# Nanobody swaps against PaaC

The target is the bacterial phenylacetate-CoA oxygenase subunit PaaC.

Target sequence: MKNEEALFRYAVRMGDNSLVLGHRLSEWCGHGPQLEEDIAQTNIALDLIGQARNYLTYAGEVEGKGRSEDDLAYLRTDREYLNVHLVELHKGDYAYTIARSFLFDAFHLALQQALTTSTDERLKGIAEKAVKEVAYHLRHSSEWLIRFGDGTDESHERAQNALDDLWRYTGELFVPDEAEEVLAKAGVVPHLKDIQAEWSATVDRVLKEATLKRPADGWMASGGKKGVHTEHLGPMLAEMQTLQRTYPGVEW

Starting nanobody, numbered sequentially along the chain: ELQLVESGGGLVQAGGSLTVSCAASGDFAVIITEGWSRQAPGKERELVAEIGLFGSTKYADTVKGRFTISRDNAKNTLYLQMNSLKPEDTAMYYCAAVAIGRGGPRLHWGQGTQVTVSG

Here is the predicted structure of the unmutated complex.
């Protein structure tokens, strides 16, 4: 795989992860546990959508085929989306959303921090802005996870059950595909094993404070990086792309 | 929930111009895709213009160069400027938006505004 193709796929994945998670968090509008959390989830969703804009804009430029960030977001099928499985899962209850966000935020912060030293000036610039946003996202999800873990017996059980269910989706974050291997070897992006070490330290620290148990490693889901997704992505994309799918005869 | 209200339709002479507007109100987190469709008598509804979440615009070939879609985010208002109007542009014009609110992304339609081009 050539460096340009690897860079395109990497930028698309970074955009797809943020776009898909941003849409999932937006589903809490009017359904959050209280008004302040509705506002917080909406703001976090908008941060992630803005990150997706930046990455997909860059992906379109690297590709050089005239596709805009909107084209990439709204004209691709689920087989063309490269997001990890973790971000496409249904929102569940609020503990599930918080646990999913925490597991992703810990990864995303470590990754964006490492990308601030990228030799690619565009990835570096996007990461420098994103780090500030994701630091808040991780703080928010960590504080809520601790609140659930140290709360009532019911809130603790919901958080532990969420972690146990979500754990099988964390392995994919750290298994590089060809694009990630090419770019890491070129010194453009971090090696995922270094990101995994930082992620594991953060997860252990926060779970200990939350009095939650780290789930045992086992079988890990994969395939999102290659366009093979769970049953959760297709329906979300169909709703997102309703206008484009309803009127396919309009040249865009 | 999101409500869409069109205005600005009317009777106009061939070759003339008209602007239609669509005001968005109600509970929603973000509007991600917006567009204008039209339905002429005896025909299927067709999408004539779209503006994406990130601001890119697209047009049907039948209106390209004559119509301009734009959005004022501060007012939550979508516009369609129609120039060089032809009798075949006569239709009910509907605003459409995909918005994220309760239960995820959902398509919403306005009630429509009539545009009639005479001559």
């Amino acid at each position: 795989m050539k460096n340009e193709e690897a860079l395109f796929r990497y930028a698309v994945r970074m955009g797809d992860n943020s776009l898909v998670l941003g849409h999932r968090l937006s589903e809490w509008c009017g359904h959050g546990p209280q008004l302040e959390e509705d506002i917080a989830q909406t703001n976090i969703a908008l941060d992630l959508i803005g990150q997706a804009r930046n990455y997909l804009t860059y992906a379109g430029e690297v590709e050089g085929k005239g596709r805009s960030e909107d084209d990439l977001a709204y004209l691709r099928t689920d087989r063309e989306y490269l997001n990890v499985h973790l971000v496409e899962l249904h929102k569940g209850d609020y503990a599930y959303t918080i646990a999913r966000s925490f597991l992703f935020d810990a990864f995303h912060l470590a990754l964006q921090q490492a990308l601030t030293t990228s030799t690619d000036e565009r990835l570096k610039g996007i990461a420098e802005k994103a780090v500030k946003e994701v630091a808040y996202h991780l703080r928010h999800s960590s504080e809520w996870l601790i609140r659930f873990g140290d709360g009532t017996d019911e809130s603790h059980e919901r958080a532990q059950n969420a972690l146990d269910d979500l754990w099988r989706y964390t392995g994919e974050l750290f298994v590089p595909d060809e694009a990630e291997e090419v770019l890491a070897k070129a010194g453009v992006v971090p090696h995922l094993k270094d990101i995994q070490a930082e992620w594991s330290a953060t997860v252990d620290r926060v779970l200990k404070e939350a009095t939650l148990k780290r789930p045992a490693d086992g079988w890990m889901a994969s395939g999102g990086k290659k366009g093979v997704h769970t049953e959760h992505l297709g329906p979300m994309l169909a709703e997102m792309q309703t206008l484009q799918r309803t009127y396919p005869g309009v040249e865009w | 929930e999101l409500q869409l209200v069109e205005s600005g339709g009317g009777l106009v002479q061939a070759g003339g111009s008209l602007t239609v507007s669509c005001a968005a109100s109600g509970d929603f987190a973000v509007i991600i895709t917006e567009g204008w469709s039209r339905q002429a008598p005896g025909k299927e509804r067709e999408l004539v213009a779209e503006i994406g979440l990130f601001g890119s615009t697209k047009y049907a070939d039948t209106v390209k160069g004559r119509f301009t879609i734009s959005r004022d985010n501060a007012k939550n208002t979508l516009y369609l400027q129609m120039n060089s109007l032809k009798p075949e542009d006569t239709a009910m014009y509907y605003c459409a938006a995909v918005a994220i609110g309760r239960g995820g992304p959902r398509l919403h339609w306005g009630q429509g505004t009539q545009v009639t081009v005479s001559g």

Every structure and outcome here is a computed prediction, and no binding was measured.

## Mutant 1

Problem: Does V98I+G104A improve or worsen binding?

Solution: It is predicted to worsen it, so the starting nanobody remains the working design. In the binder's CDR3 loop, V98 rests on target M240 and L243, while G104 grazes target E27 and E239. The mutant cannot be placed reliably. Both swaps add bulk, so either might crowd the loop.

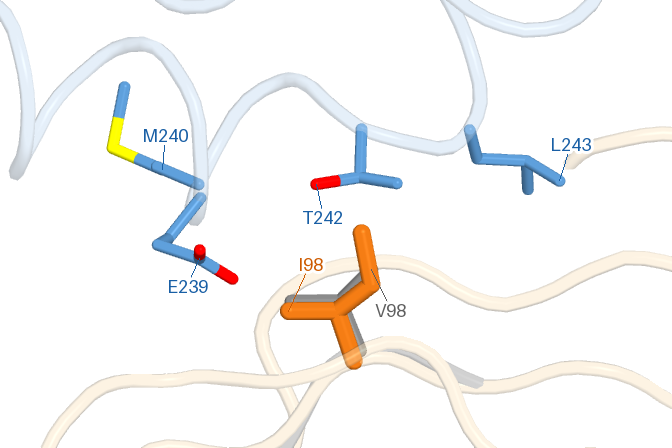
V98I near target E239, M240, T242 and L243, with the old side chain gray, the new one orange and target residues blue. Only one of the repeated predictions is pictured each time, with dashes for its possible hydrogen bonds; some don't hold up in repeat predictions, and the text doesn't count them.

## Mutant 2

Problem: What does T33F+I100V do to complex formation?

Solution: Complex formation is predicted to be disfavoured. T33 in CDR1 meets target L243, and I100 in CDR3 meets target H23 and S26. One side chain grows as the other shrinks, and without a trustworthy bound structure neither can be singled out.

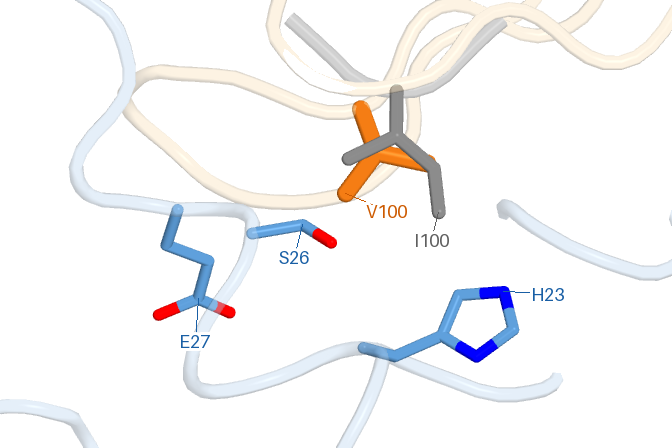
I100V beside target H23, S26 and E27.

## Mutant 3

Problem: Is A29F+F54E expected to enhance or reduce affinity?

Solution: It is expected to reduce it. A29 in CDR1 touches target S26 and C29, while F54 in CDR2 lies against target I49, R53, E69 and D70. The new contacts are uncertain, but trading a ring for a negative charge beside acidic residues is a plausible cause.

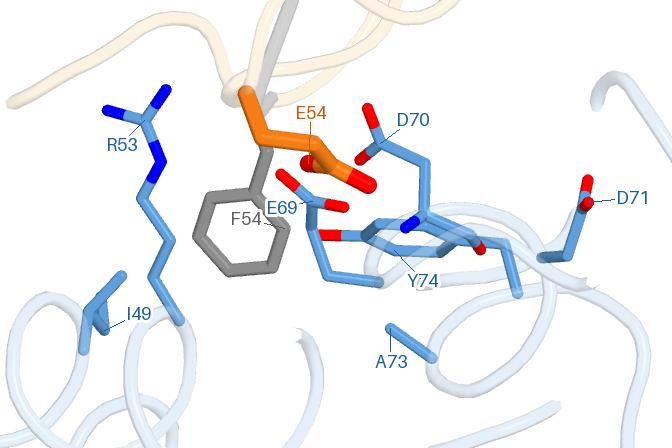
F54E among target I49, R53, E69 and D70.

## Mutant 4

Problem: Before I order L53H+K58N, does it hurt binding?

Solution: Yes, predicted binding suffers. In CDR2, L53 nestles against target I49 and Y74, and K58 forms a salt bridge with target D71 while leaning on target W252. No dependable complex emerges. Histidine is more polar than leucine and asparagine lacks lysine's charge, so either swap could be costly.

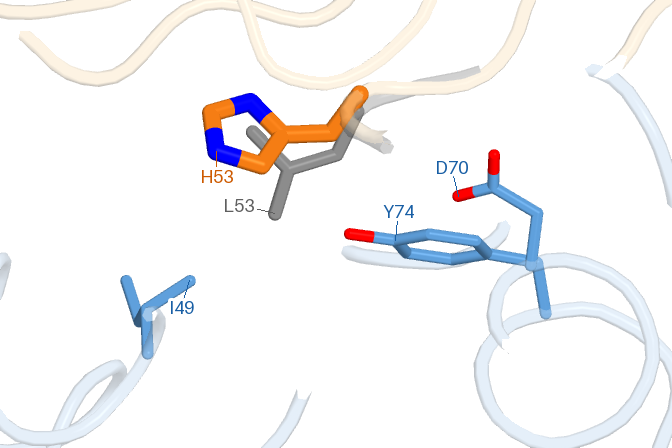
L53H with target I49, D70 and Y74.

## Mutant 5

Problem: True or false: G104H+L107S binds less tightly than the working design?

Solution: True, in the prediction. Binder G104 only skims the target, but L107, also in CDR3, covers target T242 and L243. The mutant's placement is unresolved. Serine may give up that hydrophobic cover, or histidine may strain a loop that suits glycine.

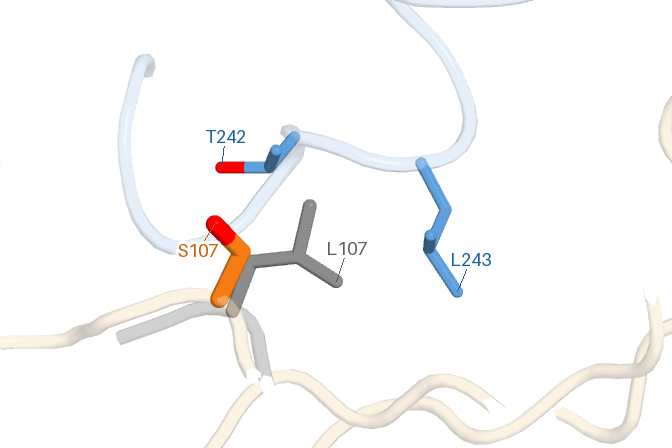
L107S next to target T242 and L243.

## Mutant 6

Problem: Is F54L+P105I likely to make the binder stickier?

Solution: No, it is predicted to be less sticky. The swaps replace the ring lying on target I49 and R53 and the CDR3 proline touching target E239 and M240. No reliable structure separates their effects, though leucine may be a poor substitute for a broad, flat ring.

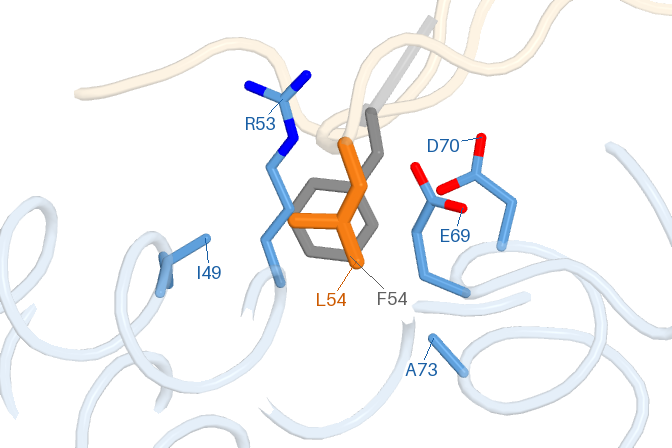
F54L facing target I49, R53, E69 and D70.

## Mutant 7

Problem: Can you tell me whether S56Q+G104H improves or worsens binding?

Solution: It worsens computed binding. S56 in CDR2 hydrogen-bonds to target D70 through both side chain and backbone, an arrangement for which glutamine may be too long. The new contacts are unknown, however, and G104H, shared with mutant 5, could also be responsible.

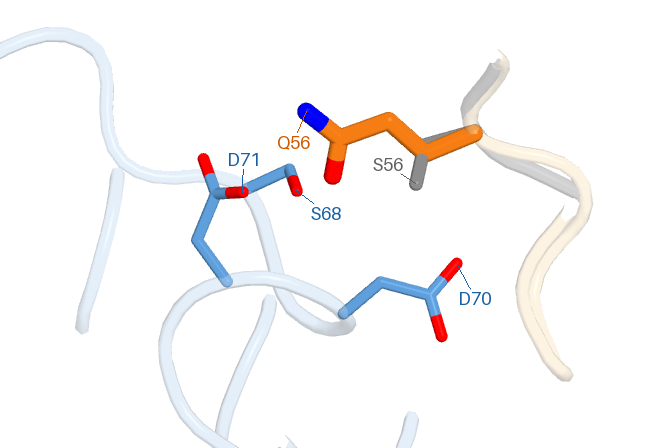
S56Q alongside target S68, D70 and D71.

## Mutant 8

Problem: How does T33F alone affect complex formation?

Solution: It is predicted to disfavour it. A large ring replaces the small threonine next to target L243, and the binder no longer settles convincingly, perhaps for lack of room. This swap could account for mutant 2 without any harm from I100V.

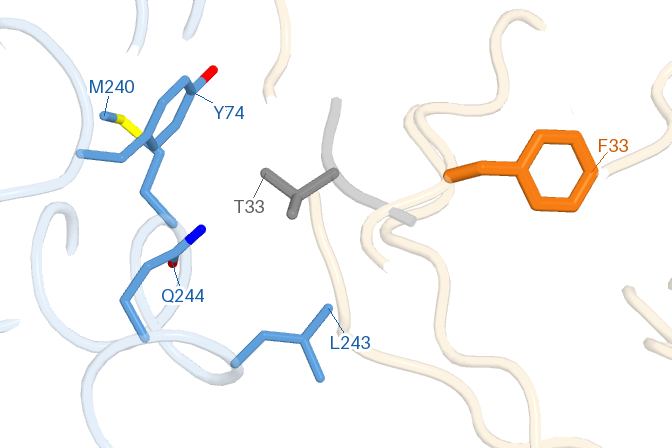
T33F near target Y74, M240, L243 and Q244.

## Mutant 9

Problem: Should we expect I32V to be affinity-enhancing or affinity-reducing?

Solution: It is expected to be neither. I32 in CDR1 touches target M240, whereas the shorter valine touches target Y74. One hydrophobic contact seems to compensate for the other, and the working design keeps I32.

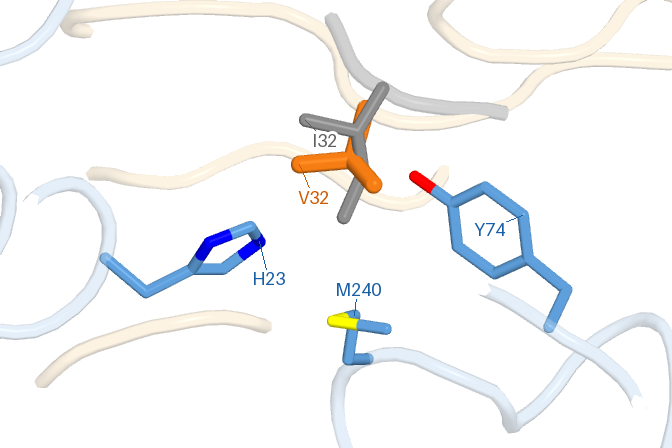
I32V with target H23, Y74 and M240.

## Mutant 10

Problem: Before I32Y+F54E goes on the order sheet, does it hurt binding?

Solution: Yes, modelled binding suffers, and the mutant's position is unclear. Tyrosine may be too bulky where binder I32 meets target M240, while glutamate may be repelled by target E69 and D70. F54E has now appeared in two losing pairs, which is suggestive but does not isolate it.

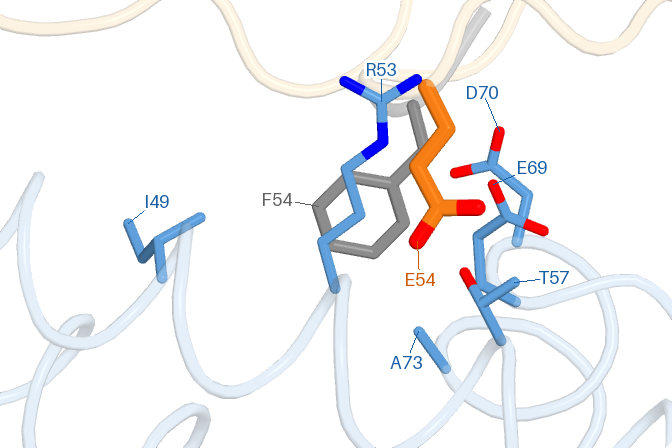
F54E beside target I49, R53, E69 and D70.

## Mutant 11

Problem: True or false: K58W+A96W binds less tightly than the working design?

Solution: True, it is predicted to bind less tightly. Tryptophan cannot keep binder K58's salt bridge to target D71, and it may not fit where the small A96 of CDR3 meets target L243. With no credible complex to inspect, both remain possible explanations.

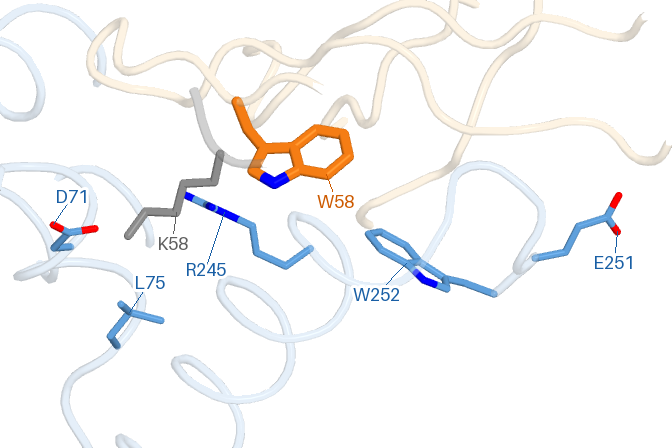
K58W near target D71, L75 and W252.

## Mutant 12

Problem: Is P105A likely to make the binder stickier?

Solution: Yes, it is predicted to be far stickier, and P105A enters the working design. Binder P105 lies against target E239 and M240, but proline has no backbone NH to donate. Alanine stays against E239 and gains a backbone hydrogen bond to it, which probably drives the improvement. The loop also seems to adjust, as binder I100 reaches target E27 and binder V98 leaves target M240.

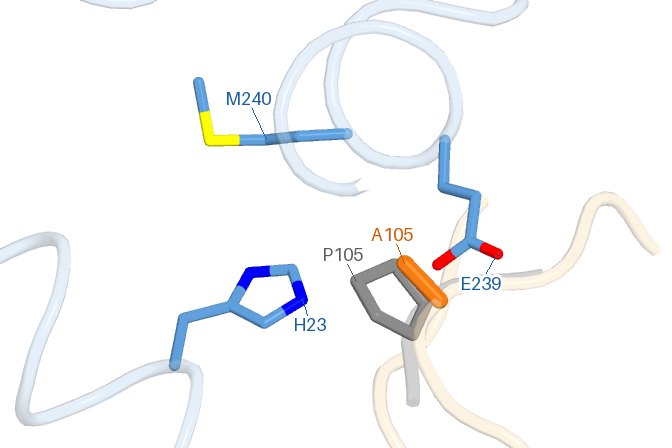
P105A with target H23, E239 and M240.

## Mutant 13

Problem: Does E50T+A99G improve or worsen binding?

Solution: It improves predicted binding, and both swaps are kept. In CDR2, threonine retains E50's contact with target W252 but loses its hydrogen bond to target Q244. Position 99 in CDR3 has no stable target contact before or after.

Elsewhere, binder S37 gains a hydrogen bond to target Y247, and binder I32 settles against target H23 and Y74. Binder V30 leaves target I49, and binder I32 and L53 lose backbone hydrogen bonds to target Y74. The benefit may come from this reseating, and neither swap can be credited alone.

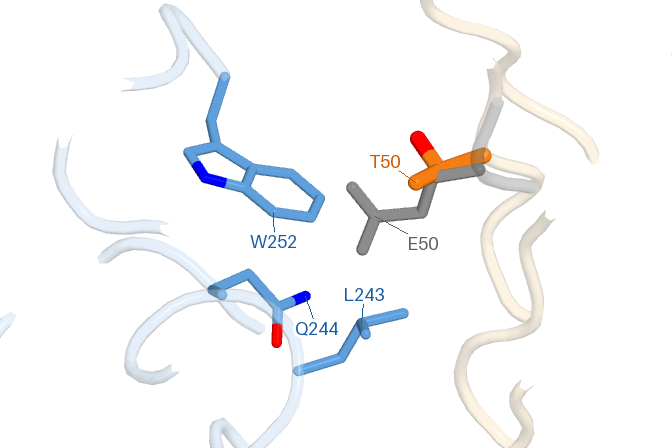
E50T beside target L243, Q244 and W252.

## Mutant 14

Problem: What do you predict L53W does to complex formation?

Solution: It is predicted to disfavour it strongly, so L53 stays. Tryptophan keeps leucine's contact with target Y74 and backbone hydrogen bond to target D70, and also reaches target L19 and I49. However, binder I32 exchanges its packing against target H23 and Y74 for a backbone hydrogen bond to Y74, and binder S37 loses its bond to target Y247. The larger ring apparently gains local contact at the expense of the wider fit.

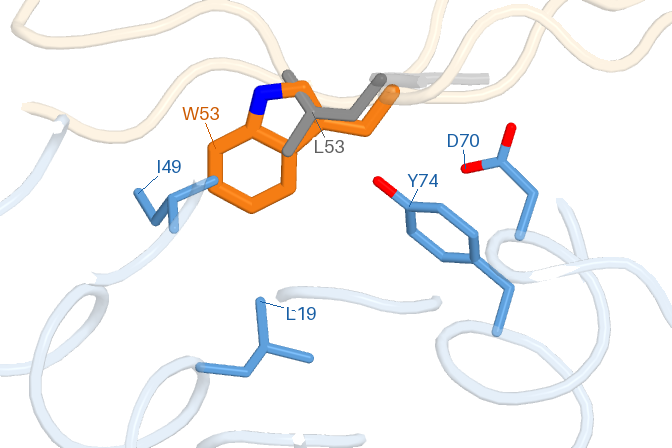
L53W among target L19, I49, D70 and Y74.

## Mutant 15

Problem: Is A29F+I100V expected to enhance or reduce affinity?

Solution: It is expected to enhance it, and both swaps join the working design. Binder F29 keeps alanine's contacts with target S26 and C29 and extends across target T42, A45, L46 and I49, a largely hydrophobic helical face. Binder V100 holds target H23 but releases S26, and binder A105 regains its backbone hydrogen bond to target E239.

The ring is the likelier contributor, though it is never tested alone. In hindsight, F54E looks more responsible for mutant 3, although the surrounding design has since changed.

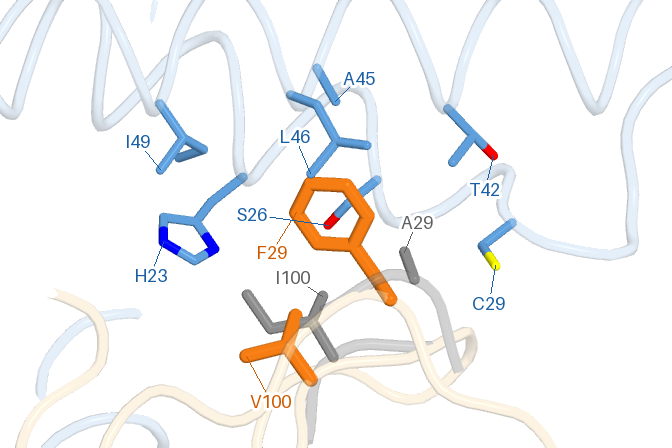
A29F+I100V with target H23, S26, C29, T42, A45, L46 and I49.

## Mutant 16

Problem: Before I order S56R, will it hurt binding?

Solution: Yes, predicted binding suffers badly, and S56 is retained. This serine now hydrogen-bonds to target S68 as well as D70. Arginine complements the nearby acidic residues in charge, yet gives no reliable complex. As glutamine hinted in mutant 7, the site may need a short side chain.

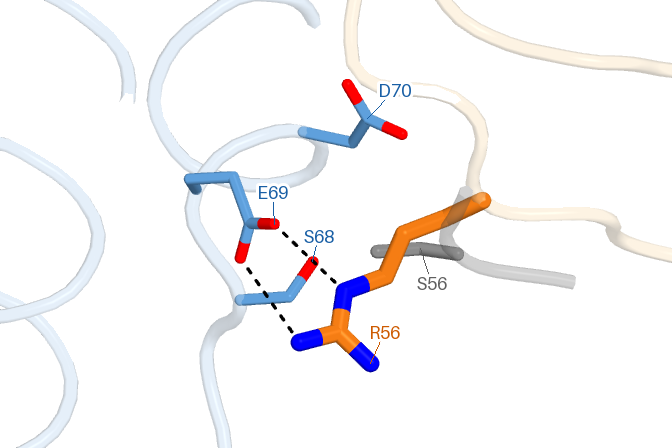
S56R next to target S68, E69 and D70.

## Mutant 17

Problem: True or false: G52T binds less tightly than the working design?

Solution: True, it is computed to bind far less tightly, so G52 remains. This CDR2 glycine only brushes target D70, and the mutant cannot be positioned with confidence, so contacts do not explain the loss. Threonine may crowd or distort the loop that grips D70.

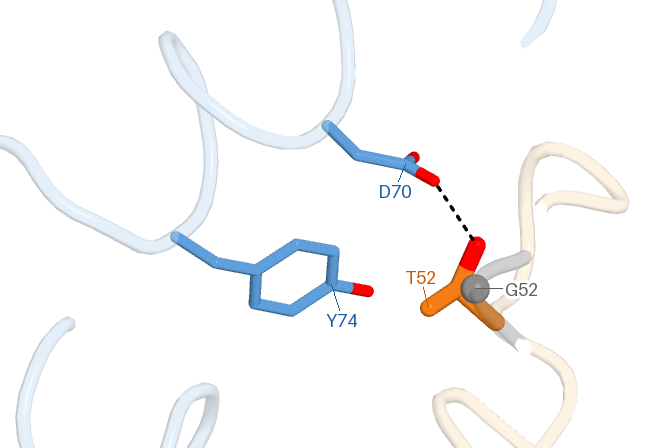
G52T near target D70 and Y74.

## The resulting design

The best design overall comes from mutant 15 and carries A29F+E50T+A99G+I100V+P105A. It is predicted to bind far better than the starting nanobody, with a confidently modelled interface.

Final sequence: ELQLVESGGGLVQAGGSLTVSCAASGDFFVIITEGWSRQAPGKERELVATIGLFGSTKYADTVKGRFTISRDNAKNTLYLQMNSLKPEDTAMYYCAAVGVGRGGARLHWGQGTQVTVSG

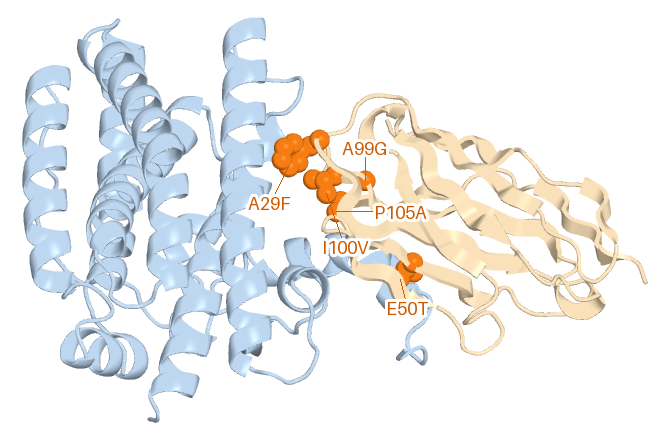
The whole final complex, with the target pale blue, the binder pale orange and side chains that differ from the start as orange spheres.

## What PaaC wants from a binder

The predictions favour an undisturbed CDR2 tip, with binder residues 53 to 56 hydrogen-bonding to target D70 through their backbone. That means glycine at 52, leucine at 53, an aromatic ring at 54, a small hydroxyl at 56 and lysine at 58 to pair with target D71.

In CDR1, they favour a ring at 29 over the helix around target L46, a medium aliphatic residue at 32 and a small one at 33. In CDR3, they favour alanine over proline at 105, allowing a backbone bond to target E239, with hydrophobic V98 and L107 covering target M240 and L243. The binder's framework contributes too, with S37, L47 and W109 engaging the loop around target Y247.

Single swaps argue against added bulk at binder positions 33, 52, 53 and 56. Paired swaps suggest, less firmly, avoiding an acid at 54, loss of the charge at 58 and replacement of G104.